The target was a FeoA-like domain-containing ferrous iron transporter protein from Coriobacteriia, modelled as this sequence: MRMPQGPQMPAMPLSMVHAGDTVTVSRVKGAADVKRHLETLGFVEGSQVHVVTSGGGNIIVLVKGARFGLDAKVAKNVMVA

The starting binder was a 122-residue nanobody: DVQLVESGGGLVQPGGSLRLSCAASGRTSSVRVMGWFRQAPGKEREFIGAILLFLNIIYYALSEKGRFTISRDNSKNTLYLQMNSLRPEDTAVYYCAALKGDNILSYNRDYWGQGTLVTVSS

Backbone model:
Amino acid sequence: MRMPQGPQMPAMPLSMVHAGDTVTVSRVKGAADVKRHLETLGFVEGSQVHVVTSGGGNIIVLVKGARFGLDAKVAKNVMVA
Amino acid sequence: DVQLVESGGGLVQPGGSLRLSCAASGRTSSVRVMGWFRQAPGKEREFIGAILLFLNIIYYALSEKGRFTISRDNSKNTLYLQMNSLRPEDTAVYYCAALKGDNILSYNRDYWGQGTLVTVSS
């Protein structure tokens, strides 16, 4: 596993990640309700997120083997690196 | 005070597709989660997946391998289950269910439909 070197790579919204890529959650932003529910589903700092499909304003991801469908407005609250 | 009516079941050949619908009526504003379950003869009820209505997040059972897709029509209080590449093992009564609370990981539901039968047979 490659460790981050120096400052962490800038976080980007999950909604911008390409299908086939695996990224790591940096943080979850947004209203407290949104943040709490996403964190309950496993979107917490350090979690790996694999993008299965993206496009059309929707994204299918895997987190710890569980499959989730997120619209772009929800996915933008998940910051990843 | 919430009624759920499933439709779209029927007889289909292996490899075929079906789309199930679940129409919700009554005091639906309190419903926070809707989902799909199925029960094959002689087997335990199996969770398929659910949607968090206020966040529009869909989650699927760990055993679900991508042949089924959940969606909804926000304007009509209707939940859908698109089933592709159907196999005889998918034969079951499919149930729509709803939950008023926010416990999104709970398989307990406040309301159940009567089910719609899907038979996959050659």

The site on the target combined helical residues (Asp33, Val34, His37, Leu38, Thr40, Leu41 and Val74) with strand residues (Ile60, Leu62 and Ala66 to Leu70) and the loop residue Gly65. Numbering is sequential along each chain and follows no antibody scheme. All structures and effects of mutations were computed predictions, not measurements. Each candidate was built on the running best, initially the starting nanobody, which could not be placed on the target with confidence.

The first candidate, I57F in CDR2, was predicted to weaken binding. It exchanged a branched aliphatic side chain for a larger aromatic one, but neither version had a reliable pose from which to read a cause.

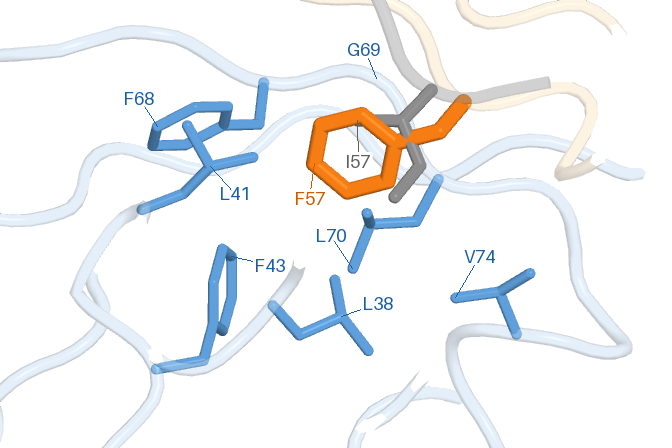
The I57F mutation, with the old side chain in gray, the new one in orange and target residues, including Leu38, Leu41, Phe68 and Leu70, in blue. The close-ups each come from a single predicted structure, whose polar contacts are dashed; the text counts only contacts that most of the models share.

L55N/L105W underperformed in silico. It put a polar amide in CDR2 and a bulky indole in CDR3, and with the placement still uncertain, no contacts could account for the result.

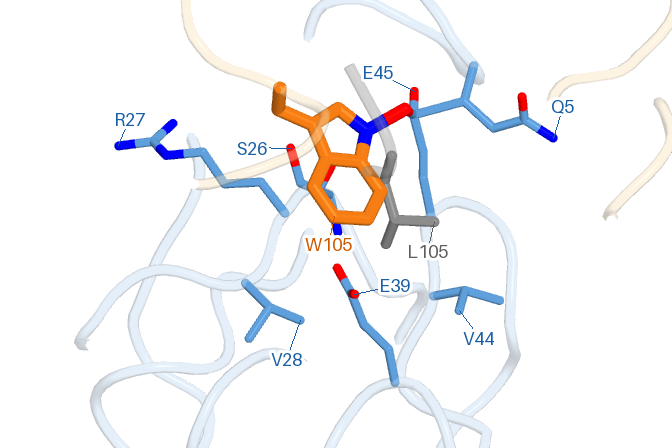
L105W, with the old binder laid onto the new pose, near target residues including Arg27, Val28, Glu39 and Val44.

The CDR2 pair F54Q/Y59D was expected to reduce affinity. Two aromatic rings gave way to an amide and a carboxylate, possibly removing useful nonpolar surface, although no dependable pose supported that reading.

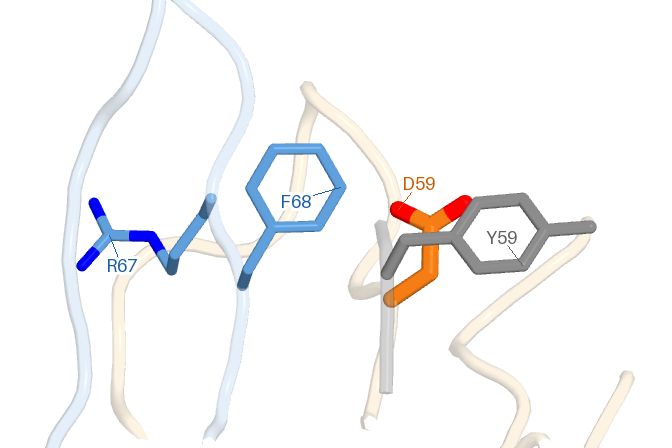
Y59D beside target Arg67 and Phe68.

With L55N/L105M, the nanobody was less likely to bind, by the model. Flexible methionine kept position 105 hydrophobic, and the pose stayed unresolved. Both candidates containing Asn55 had now lost ground, but that mutation was never tested alone.

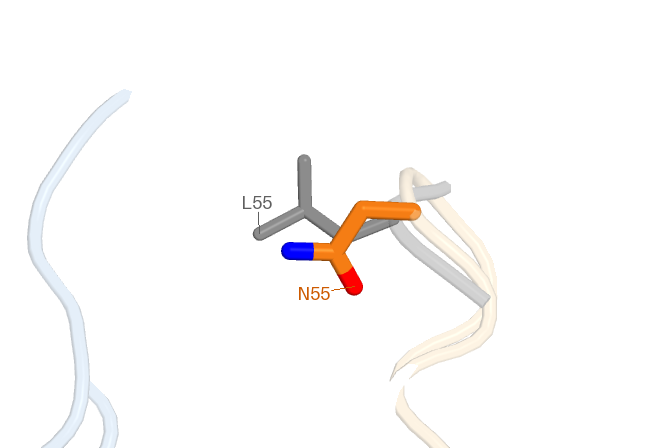
L55N, with the old binder laid onto the new pose and no target residue near enough to draw.

Y59I left predicted binding essentially unchanged and was not retained. Trading the phenol for a smaller aliphatic group carried no evident cost, but it did not settle the nanobody on the target.

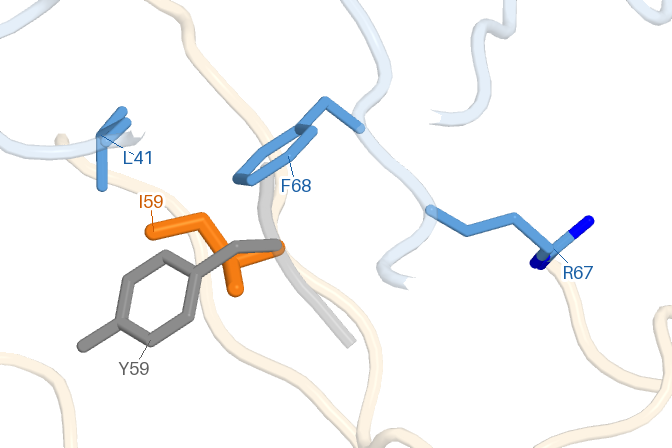
Y59I with target Leu41, Arg67 and Phe68.

The candidate carrying I104Q was predicted to bind more weakly. A hydrophobic CDR3 side chain had become polar, though the complex was too uncertain to show what interaction, if any, was lost.

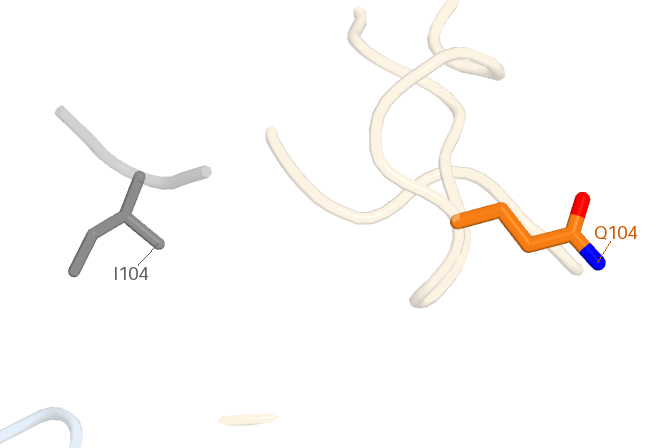
I104Q, with the old binder superposed on the new pose and no target residue within drawing range.

N56E, in CDR2, underperformed the running best in silico. Glutamate added length and a negative charge, but neither it nor the original asparagine could be assigned a partner on the target.

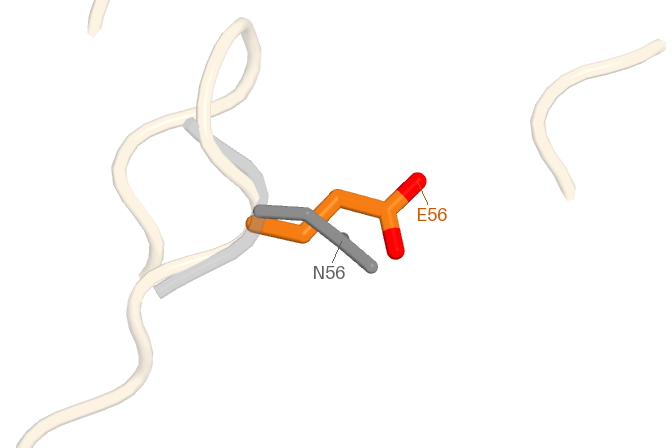
N56E after overlaying the old binder on the new pose, with no target residue close enough to show.

L55Y/I58H was predicted to weaken binding. Two aliphatic CDR2 residues became more polar, ring-bearing ones, and without a trustworthy pose the loss had no structural explanation.

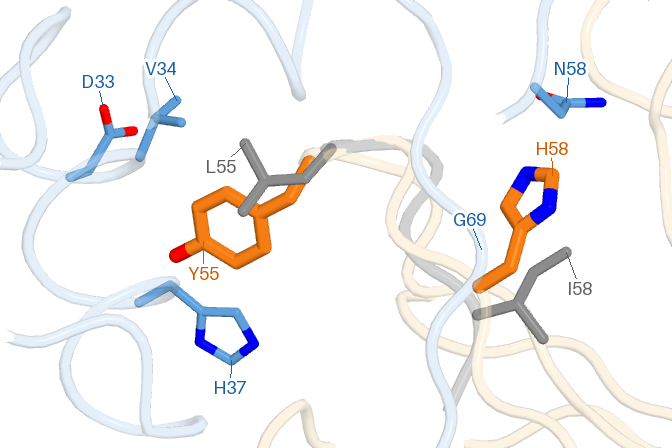
L55Y/I58H with target Asp33, Val34, His37, Asn58 and Gly69.

Lower affinity was expected for L55D/N56D. Adjacent carboxylates in CDR2 would be costly to bury, which may have contributed, but the binding geometry remained undefined. The starting nanobody was still the running best.

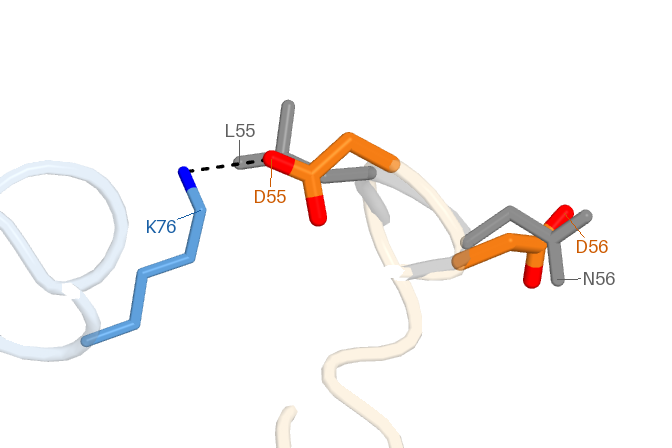
L55D/N56D near target Lys76, with the old binder laid onto the new pose.

L52Q/L99K was predicted to strengthen binding greatly and became the running best. The nanobody now adopted a defined pose, in which Gln52 of CDR2 only grazed target His37 and Lys99 of CDR3 made no consistent contact with the target. Such sparse contacts did not explain so large a gain. Replacing the two leucines with polar residues may have changed how the loops were presented, and neither mutation could be credited separately.

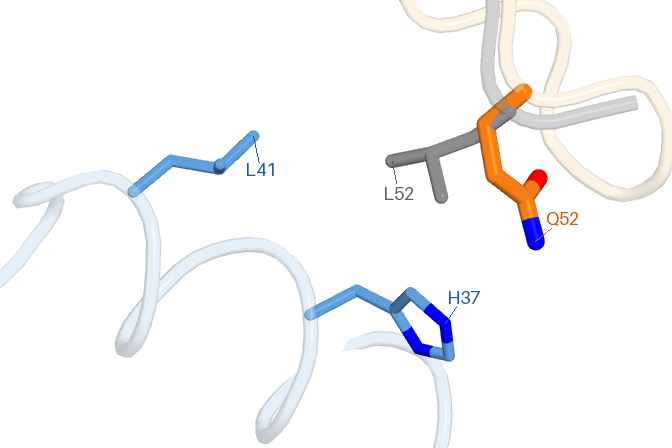
L52Q with target His37 and Leu41.

On this background, L105G was expected to reduce affinity sharply. The binder's Leu105 had rested against target Leu41 and Phe68, a hydrophobic patch spanning helix and strand, and with glycine the pose became uncertain again. Removing the side chain probably left that patch uncovered and may also have loosened CDR3.

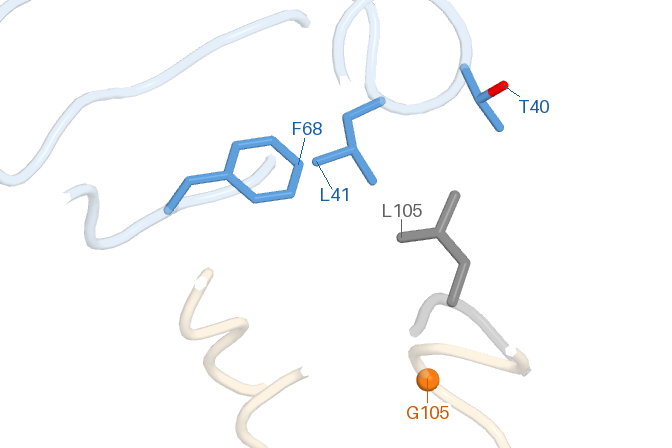
L105G with target Thr40, Leu41 and Phe68.

F54L/I57L was predicted to bind far more weakly and was discarded. The binder's Phe54 had lain against target Asp33, which the smaller leucine scarcely reached. At binder position 57, leucine kept the contacts with target Leu41 and Leu70 but exchanged Val74 for Phe68. Since both mutations preserved hydrophobicity, side-chain shape appeared to matter at one or both positions.

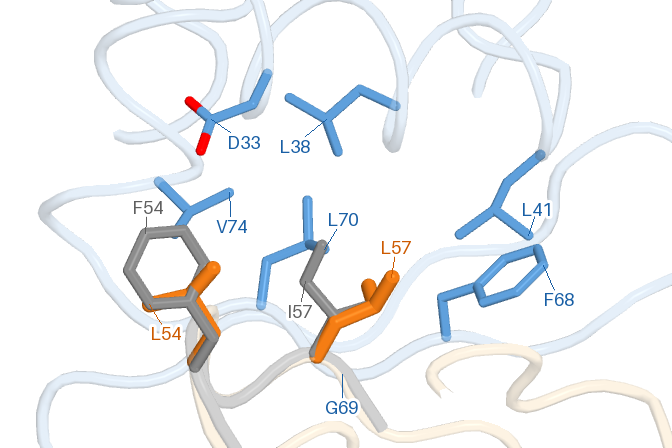
F54L/I57L among target residues including Asp33, Leu41, Phe68, Leu70 and Val74.

Y59L outperformed the running best in silico and was carried forward. Tyrosine and leucine both sat against target Phe68, so the gain involved no new partner. Leucine may have fitted that ring better while sparing a hydroxyl from partial burial. Isoleucine had brought no benefit here, but it branches differently and was tested before a defined pose had emerged.

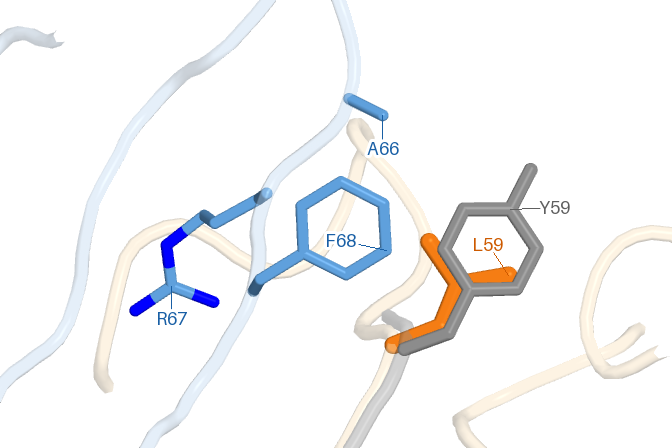
Y59L beside target Ala66, Arg67 and Phe68.

L105P made the nanobody much less likely to bind, by the model, and was rejected. Leucine's contacts with target Leu41 and Phe68 disappeared, and proline formed no lasting ones of its own. Glycine frees a backbone whereas proline constrains it, so their shared outcome suggested that the missing leucine side chain was the main cause.

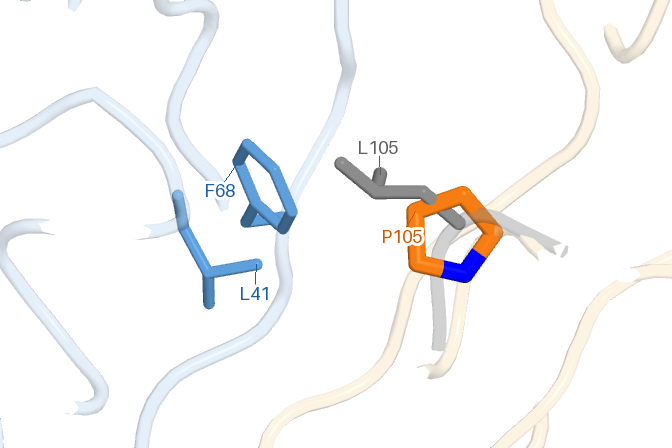
L105P with target Leu41 and Phe68.

Y107R, in CDR3, was expected to enhance affinity and joined the running best. Neither tyrosine nor arginine touched the target consistently, leaving the gain unexplained by contacts. An indirect effect on loop conformation or overall charge was possible.

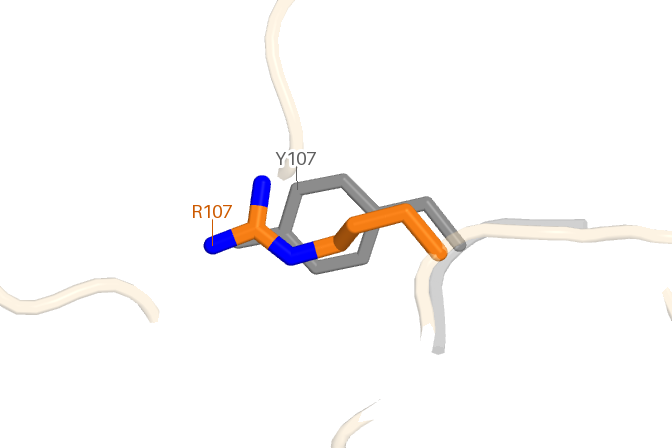
Y107R, with no target residue close enough to be drawn.

The CDR3 candidate G101S/I104L was predicted to bind more tightly and became the running best. Binder position 101 had no stable target contact as either glycine or serine. Ile104 had touched target Leu41, whereas Leu104 reached both Leu41 and Phe68. Elsewhere, binder Phe54 gained a contact with target Val34, binder Ile57 met target Leu38, and binder Asp102 formed a hydrogen bond to target His37. Fuller coverage of the hydrophobic patch, a less flexible backbone at position 101, or both may have seated the loops more closely.

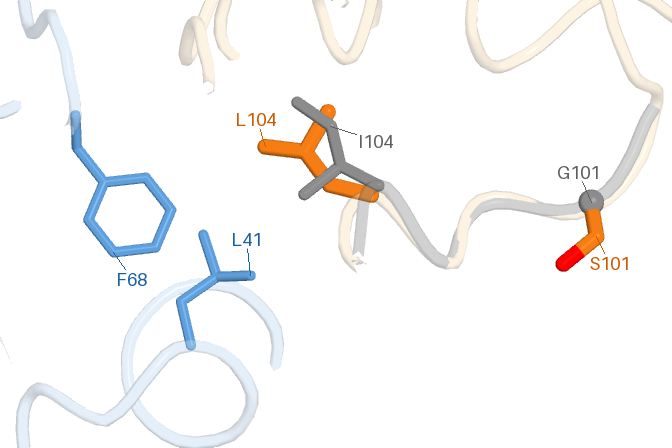
G101S/I104L with target Leu41 and Phe68.

The best design overall therefore carried L52Q/Y59L/L99K/G101S/I104L/Y107R. It had a confidently modelled interface and far outperformed the starting nanobody in silico. Its sequence was: DVQLVESGGGLVQPGGSLRLSCAASGRTSSVRVMGWFRQAPGKEREFIGAIQLFLNIILYALSEKGRFTISRDNSKNTLYLQMNSLRPEDTAVYYCAAKKSDNLLSRNRDYWGQGTLVTVSS

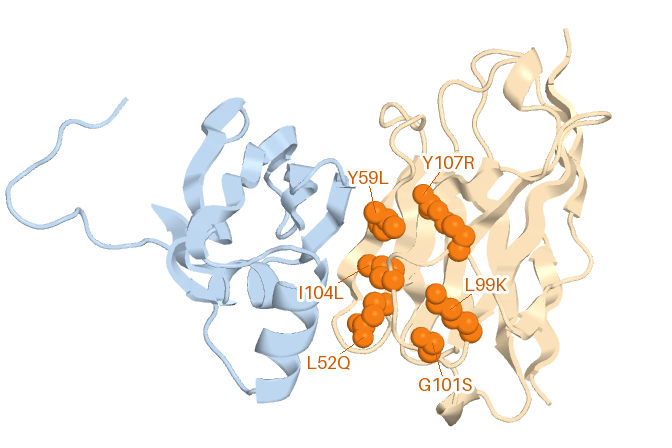
The whole final complex, with the target in pale blue, the binder in pale orange and side chains that differ from the start as orange spheres.

Taken together, the predictions favored a binder that covered the target's hydrophobic surface around Leu41 and Phe68 with aliphatic side chains. Binder Leu104 and Leu105 each contacted both residues, binder Leu59 lay against Phe68, and the β-branched Ile57 fitted among target Leu38, Leu41, Leu70 and Val74. Along the target helix, the binder's aromatic Phe54 covered Asp33, Val34 and His37, with its neighbor Leu55 sharing the latter two.

Polar interactions bordered this core in the model. Binder Gln52 and Asp102 supplied hydrogen bonds to target His37, while binder Ile58 and Tyr60 paired backbone to backbone with target Gly69 and Arg67, respectively. The nanobody framework contributed further through Tyr60 leaning on target Arg67, a backbone-mediated hydrogen bond between Glu64 and that arginine, and binder Leu62 resting on target Gly65.

The predictions thus favored leucine at binder positions 59, 104 and 105, retention of Phe54 and Ile57, and hydrogen-bonding side chains facing target His37. They also favored Arg107 outside the contact surface, while Lys99 and Ser101 were supported only as members of pairs. They weighed most heavily against glycine or proline at position 105 and against replacing Phe54 and Ile57 together with leucines. More tentatively, since those candidates lacked a reliable pose, they disfavored introducing acidic residues at positions 55, 56 and 59 or glutamine at position 104.